# Substitutions at the interface of a minibinder with an archaeal flavin reductase

The starting design was a helical minibinder of 77 residues, modelled against a flavin reductase family protein from Archaea.

Target sequence: MAKLRGVIDLKVNVSEVHTLLYPRPVVLVSCVDSKGKRNIITLAWSMPVSFTPPMVAISVGFQRESYRMIMESGEFVINIPSSELVKEVLLCGTISGRNFDKFREAGLTAASAKKVRAPIITECLAHLECKVEKTIEAGDHMVFIGRVLEAYAEKNFAERRKDVLLYLGEEKFTTL

Starting binder sequence: SEEERLAALYASLGLDPIPINEAYRKFKEAMARGNATADSVIAGFTPEEREALEQSTEAQVELEREAIEKIKRMKPQ

Backbone model:
């Protein structure tokens, strides 16, 4: 019996199956709770999910401070960082907003959003202001389905798209 | 997992993650349920659990401060 070329595949451990979906765009998700506390988390797990109405999804682990904050507020902002923000992206994905104000620690500037109470991150290239429409438990994460209430970007975003960060796993990043 | 990712990150920064004690784990699990404040969760802890949580939290904050400083000194890419 002849061996089939390419039939012998390497099995991927359960703990690493998500890495087969990398590279993925990196986003900074900002939020605010009822007391005005703000936070940022770094996510590689976001995607568009609807054209009409425009909707996106983010997947947030239950132990993240922003999980509680987004459940409470029903709002979040997706901010699109450029490669200039790699350290800030890493920092926001490393430390907990329970103990630190990540805007201050990362040197990122909060500004008022147009339709939601959560702030935008002014250093980012683009912003999607979202209202939570549905939540779906998926193992150890909550998937937030957000309706996009407002979206805007730098005038030159088409040229800057090549500078958007892509996550490769293992805290490694690239651009187009 | 997120815990595995963070452990690998801390190792790459030359930092040893602090072992999570049972009180810290219990607190994180209660907070993850999403319908409780930190104060309300802590109110249900014994004095021994509160002391253990405080010690673990202080150690974690100091570890995160060290991580911030190392990240700020990292070279791009």
């Amino acid at each position: 019996m002849a061996k089939l070329r390419g039939v012998i595949d390497l099995k991927v451990n359960v703990s690493e199956v998500h890495t087969l979906l990398y590279p993925r765009p990196v986003v900074l998700v900002s939020c605010v709770d009822s007391k005005g506390k703000r936070n940022i988390i770094t996510l590689a797990w976001s995607m568009p999910v609807s054209f009409t109405p425009p909707m996106v999804a983010i997947s947030v682990g239950f132990q993240r401070e922003s999980y509680r904050m987004i459940m409470e507020s029903g709002e979040f902002v997706i901010n699109i960082p450029s490669s200039e923000l790699v350290k800030e992206v890493l920092l926001c994905g490393t430390i907990s907003g329970r103990n630190f104000d990540k805007f201050r620690e990362a040197g990122l500037t909060a500004a008022s959003a147009k339709k939601v109470r959560a702030p935008i991150i002014t250093e980012c290239l683009a912003h999607l202001e979202c209202k939570v429409e549905k939540t779906i438990e998926a193992g150890d994460h909550m998937v937030f389905i957000g309706r996009v209430l407002e979206a805007y970007a730098e005038k030159n975003f088409a040229e800057r798209r090549k500078d958007v960060l892509l996550y490769l796993g293992e805290e490694k990043f690239t651009t187009l | 997992s997120e815990e595995e990712r963070l452990a690998a990150l801390y190792a790459s920064l030359g930092l040893d993650p602090i072992p999570i004690n049972e009180a810290y784990r219990k607190f994180k699990e209660a907070m993850a349920r999403g319908n409780a404040t930190a104060d309300s969760v802590i109110a249900g802890f014994t004095p021994e659990e509160r002391e253990a949580l405080e010690q673990s939290t202080e150690a974690q904050v100091e570890l995160e401060r060290e991580a911030i400083e190392k990240i700020k000194r990292m070279k791009p890419q």

All structures and outcomes reported here are computational predictions, untested by experiment.

Binder helix 4 lay along the target's K87–F100 segment, with I68 and I71 against a largely nonpolar surface and E64 hydrogen-bonded to target N99 and the backbone of S96. From helix 1, L6, L9 and Y10 gathered around target T94, while R5 formed a salt bridge with target E171. Helix 2 reached target F62, Q63 and R98.

Each candidate was compared with the parent sequence, the best design up to that point. All substitutions were in the binder and came in groups, so individual contributions could only be inferred.

## Helix 4 and the target's I95–F100 loop

V61Y/E64K was predicted to weaken binding greatly. In the parent sequence, V61 rested against target N99, and E64 bonded to the same loop. The candidate could not be placed reliably on the target. Lysine cannot accept hydrogen bonds as glutamate does, and tyrosine may have been too bulky.

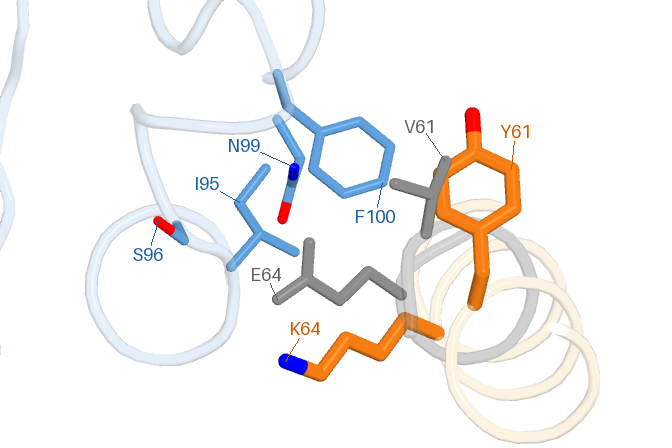
E64K and V61Y near target I95, S96, N99 and F100, with old side chains gray, new ones orange and target residues blue. These views use one predicted model apiece and draw its polar contacts as dashes; a bond that most other predictions lack is treated as absent in the text.

For E64Q/I68L, the computation gave weaker binding. Q64 kept the bond to the target S96 backbone but lost the one to N99. L68, branched differently from isoleucine, no longer reached target L91 or F100, and binder Y10 and F27 also lost contacts. Even these conservative changes apparently disturbed the fit.

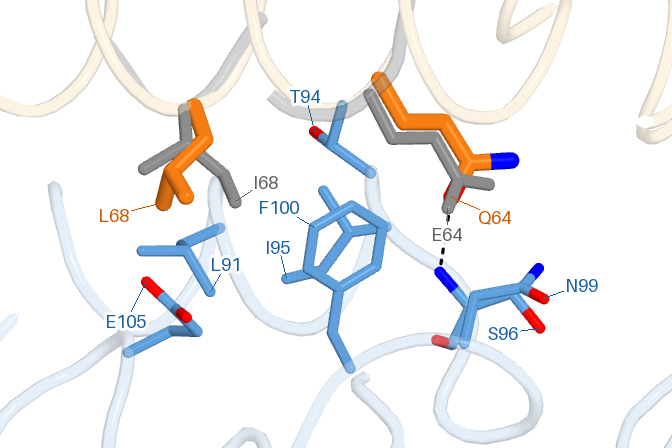
E64Q and I68L with target L91, I95, S96, N99 and F100.

Variant Q60E/R65K showed a predicted gain in affinity and became the parent sequence. Q60 had made no consistent contact, whereas E60 grazed target R98 and N99. K65 lay against target F100 as arginine had. A negative charge near R98 plausibly helped, although the contacts changed little.

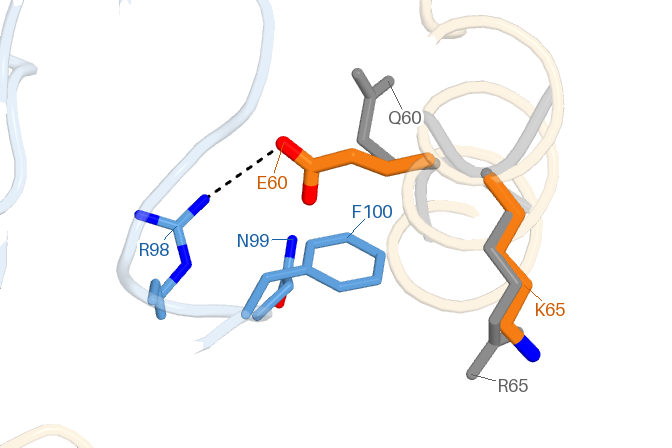
R65K and Q60E beside target R98, N99 and F100.

## Helices 1 and 2 alongside helix 4

The model suggested that L9V/K28P/E64A left affinity much lower, with no dependable placement of the binder. L9 had contacted target T94 and E171, and K28 had bonded to the backbone of target Q63. Valine shortened the first contact's side chain, proline risked distorting helix 2, and alanine removed the hydrogen-bonding group at position 64.

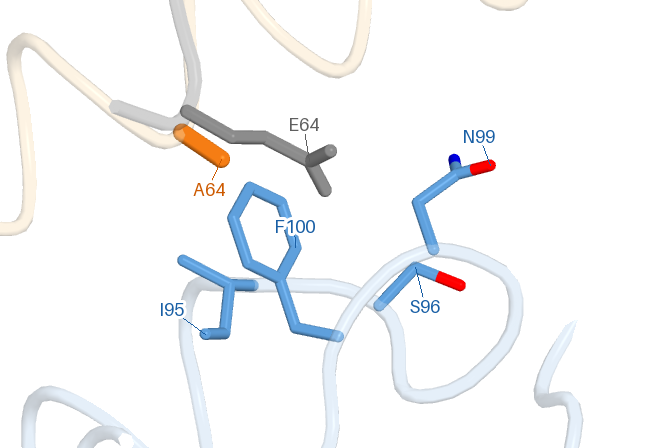
E64A facing target I95, S96, N99 and F100.

After E2D/L6V/Y10F/F27M, the binder was expected to bind far more loosely, and its position was uncertain. In the parent sequence, E2 paired with target R64, Y10 bonded to the target T94 backbone, and F27 lay against target R98. Shorter side chains in helix 1 and removal of the tyrosine hydroxyl may have weakened several attachments at once.

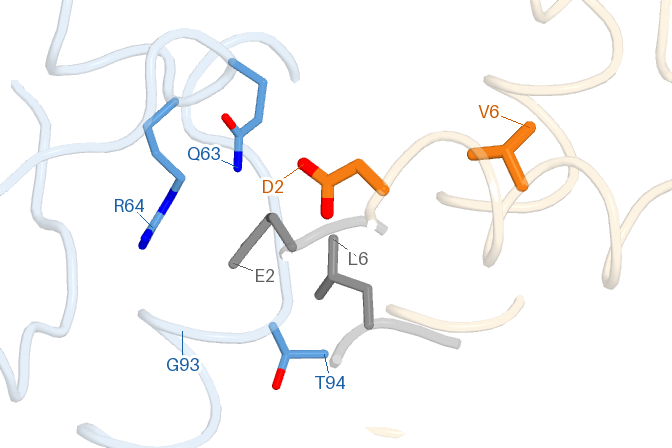
E2D and L6V, laid onto the earlier design's pose, near target Q63, R64, G93 and T94.

With K28Q/E60Q/I68M, the binder's modelled hold on the target loosened. Q28 gave up the contact with target Q63, and Q60 no longer reached target R98 or N99. M68 retained all of isoleucine's partners, but the hydrogen bonds from binder Y10 to target T94 and from binder E64 to target N99 disappeared. The polar losses offered the likelier explanation.

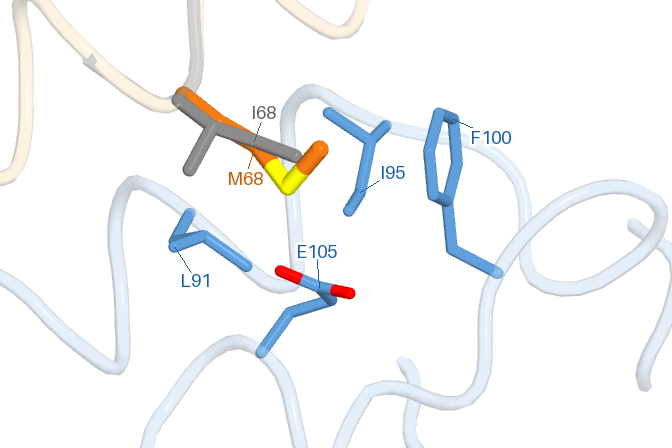
I68M among target L91, I95, F100 and E105.

L9I/F27W/M31L/K65R improved predicted binding and was carried forward. I9, W27 and R65 kept their predecessors' target partners: T94 and E171, R98, and F100, respectively. L31 settled against target R68, which methionine had only brushed, while binder Y10 lost its hydrogen bond. Closer packing by helix 2 may have accounted for the gain.

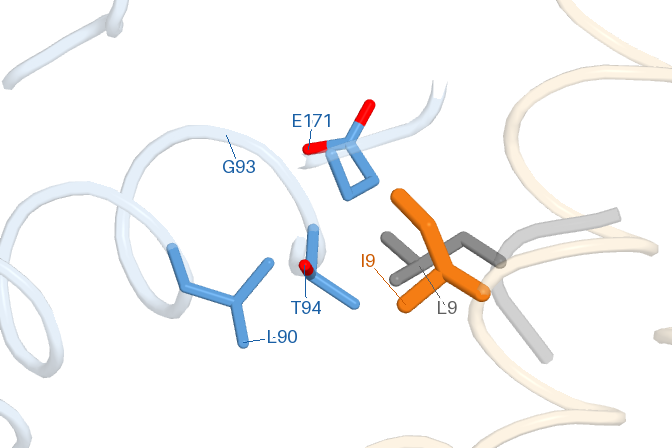
L9I beside target L90, G93, T94 and E171.

## Around target T94 and the K87–L91 helix

The computed result for I9V/Y10F/E64R was much weaker binding. V9 lost target T94, and F10 scarcely reached it. R64 bonded to the target T94 backbone in place of S96 and N99, and binder E2, L31 and A32 lost contacts as well. Placing a positive charge near target R98 may have added to the cost.

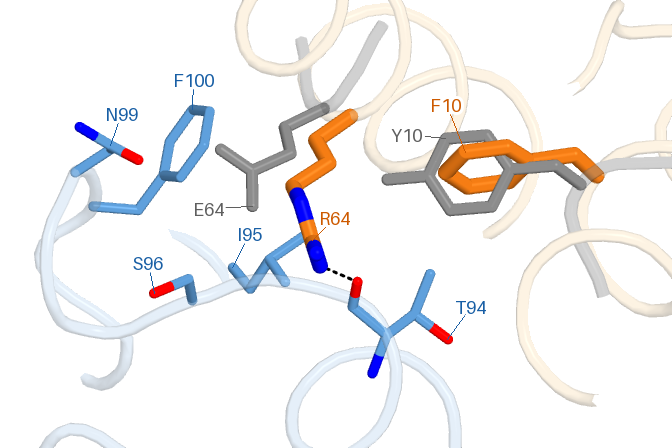
E64R and Y10F with target T94, I95, S96, N99 and F100.

For variant E2M/L31Q/A32P/M74E, the prediction was a large loss of affinity, without a credible bound arrangement. Methionine could not keep E2's salt bridge to target R64. Polar side chains replaced those that had rested against target R68 and L90, and proline at position 32, formerly against target F62, may have disrupted helix 2.

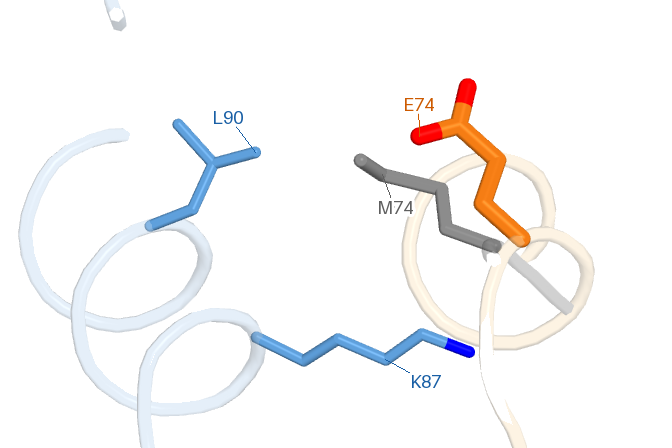
M74E next to target K87 and L90.

In the model, W27Y/A67S/I68L/K72Y appeared to leave affinity far lower. Y27 gained a hydrogen bond to target R98, and S67 remained marginal at target T94. Y72 reached target L91 but forfeited lysine's salt bridge to target E105, while L68 lost target I95 and F100. Binder R5 also lost its pairing with target E171. The new contacts apparently did not compensate.

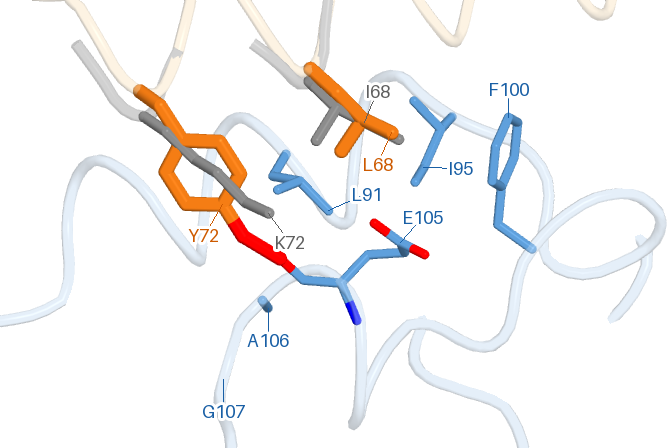
I68L and K72Y near target L91, I95, F100 and E105.

Following I9L/Y10F/A67Y, the binder was predicted to bind more loosely. Y67 spread across target L91, T94 and I95 and hydrogen-bonded to T94, which alanine had hardly reached. However, binder L6, L9 and F10 drew away from T94, and R5 lost its bond to target G93. The large ring may have displaced helix 1.

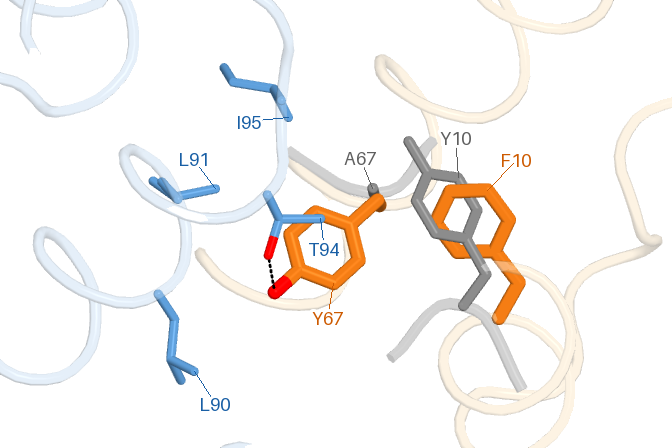
A67Y and Y10F around target L90, L91, T94 and I95.

## Central and peripheral contacts

With R5Q/E64L/K75Y, the computed hold on the target loosened sharply, and no trustworthy complex emerged. Glutamine relieved the proximity of binder R5 to the like-charged target R64, but removed the charge that paired with target E171. Leucine offered no side-chain hydrogen bonds to target S96 or N99. K75 had been only marginally in contact with target K87.

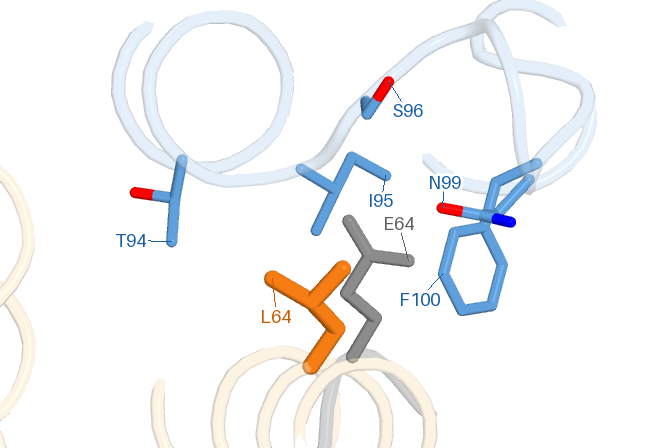
E64L facing target T94, I95, S96, N99 and F100.

E2D/G34H/E64D severely weakened predicted binding and left the binder's placement unresolved. Both aspartates preserved the negative charge but were a methylene shorter, suggesting that reach mattered for bonding to target R64 or to target S96 and N99. Histidine also replaced a flexible loop glycine near target R68, which could have strained the binder.

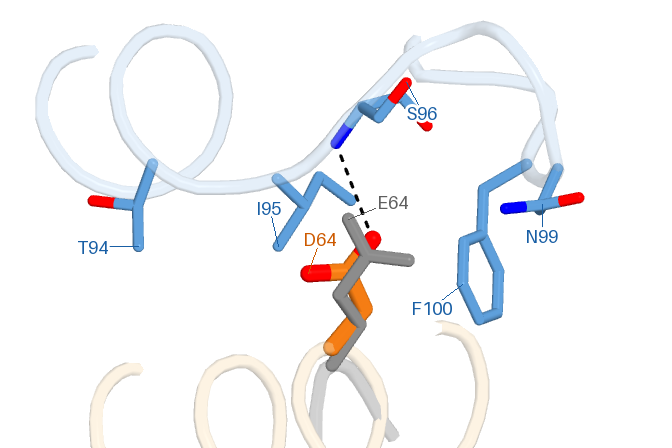
E64D facing target T94, I95, S96, N99 and F100.

The calculation for I9V/Y10G/K28R/I68F returned far weaker binding and no reliable pose. Valine and glycine stripped bulk from the contact with target T94, and arginine replaced the lysine bonded to target Q63. Phenylalanine may have been too large for the space isoleucine occupied among target L91, I95 and F100.

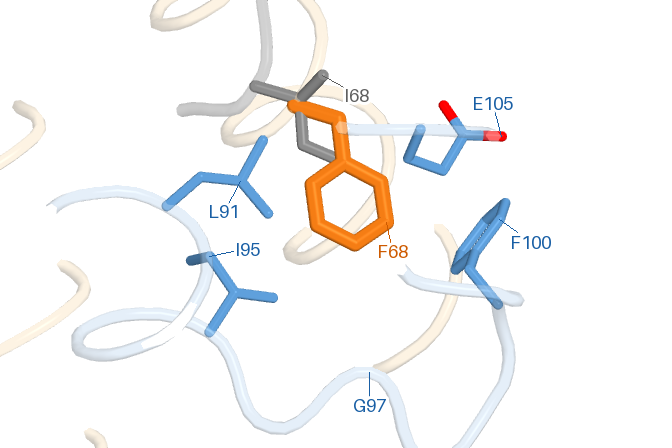
I68F among target L91, I95, F100 and E105.

Variant I9L/L31M/N35G/E64Q showed a predicted loss of affinity. L9 kept the same partners as isoleucine, but M31 only skimmed target R68, and G35 lost asparagine's faint contact there. Q64 again kept the bond to target S96 while losing the one to N99, suggesting that the carboxylate suited this loop better than the amide.

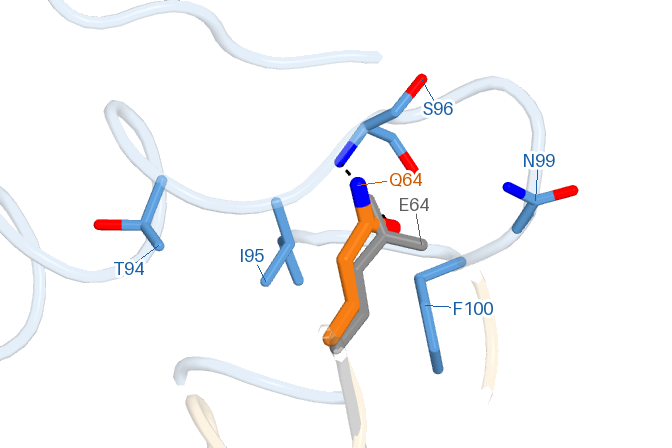
E64Q with target I95, S96, N99 and F100.

## Helix 2 and the surroundings of target R98

The prediction indicated that K28L/F45M/V61I left affinity higher, and this candidate became the parent sequence. I61 added target F100 to valine's contact with N99. L28 lay against target Q63 instead of bonding to its backbone, and position 45 stayed off the interface. Binder Y24 and E60 gained hydrogen bonds to target R98 and N99, respectively, and A32 moved from target F62 to Y67. A closer fit along the R98–F100 stretch may explain the gain.

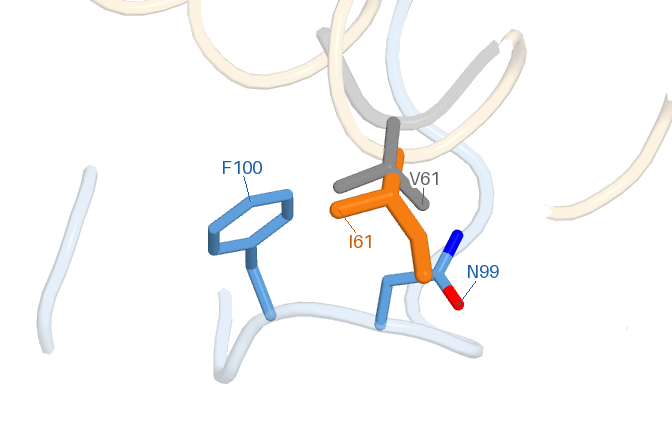
V61I against target N99 and F100.

After E3K/I9V/A32Q/E60N, the binder was expected to bind much more loosely. Position 3 remained away from the target, V9 kept isoleucine's partners, and Q32 met target F62 and Q63 instead of Y67. N60 lost glutamate's salt bridge to target R98 and its bond to N99, and binder E64 also lost bonds to that loop. Erosion of this polar network seemed the likeliest cause.

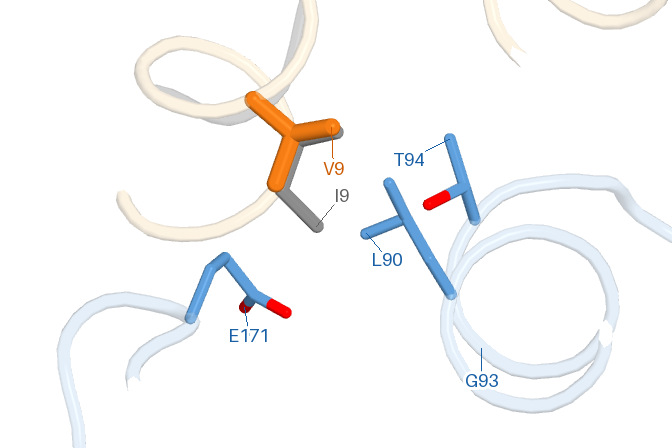
I9V beside target L90, G93, T94 and E171.

With Y24F/L28E/E60N, the predicted hold on the target loosened greatly. F24 lacked the hydroxyl that had bonded to target R98, and N60 again made no lasting contact. E28 left target Q63 for a salt bridge with R98, while binder E2 lost its pairing with target R64. Supplying the charge from helix 2 apparently did not make up for these losses.

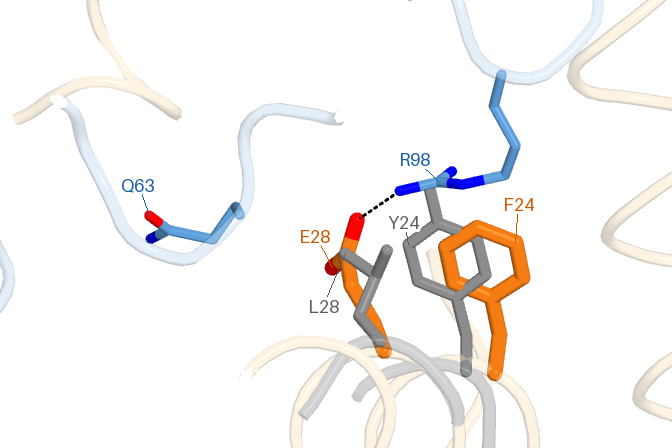
L28E and Y24F near target Q63 and R98.

## What the predictions favor at this site

The best design was the one produced by K28L/F45M/V61I. It differed from the start by L9I/F27W/K28L/M31L/F45M/Q60E/V61I, was predicted to bind far better, and had a confidently modelled interface.

Final binder sequence: SEEERLAAIYASLGLDPIPINEAYRKWLEALARGNATADSVIAGMTPEEREALEQSTEAEIELEREAIEKIKRMKPQ

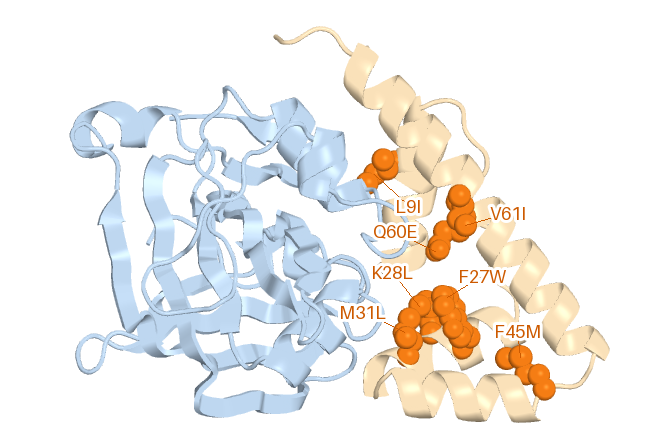
The whole final complex, with the target pale blue, the binder pale orange and side chains that differ from the start as orange spheres.

The predictions favored a nonpolar core edged by well-placed polar groups. On helix 4, this meant isoleucines at binder positions 61, 68 and 71 against target L90, L91, T94, I95 and F100, with M74 covering L90. Glutamates at binder positions 60 and 64 suited target S96, R98 and N99, supported by the hydroxyl of binder Y24. Every candidate that replaced E64 or I68 fared worse, although neither was changed alone.

On helix 1, the favored residues around target T94 were leucine at position 6, isoleucine or leucine at 9, and tyrosine at 10. Binder E2, R5 and K72 supplied complementary charges for target R64, E171 and E105, respectively.

Changes to avoid, judging from the candidates that carried them, were proline in helix 2, valine at position 9, shortened or neutralized salt-bridge partners, and aromatic rings at positions 61, 67 or 68. A new contact was of little predicted value when established ones were lost with it.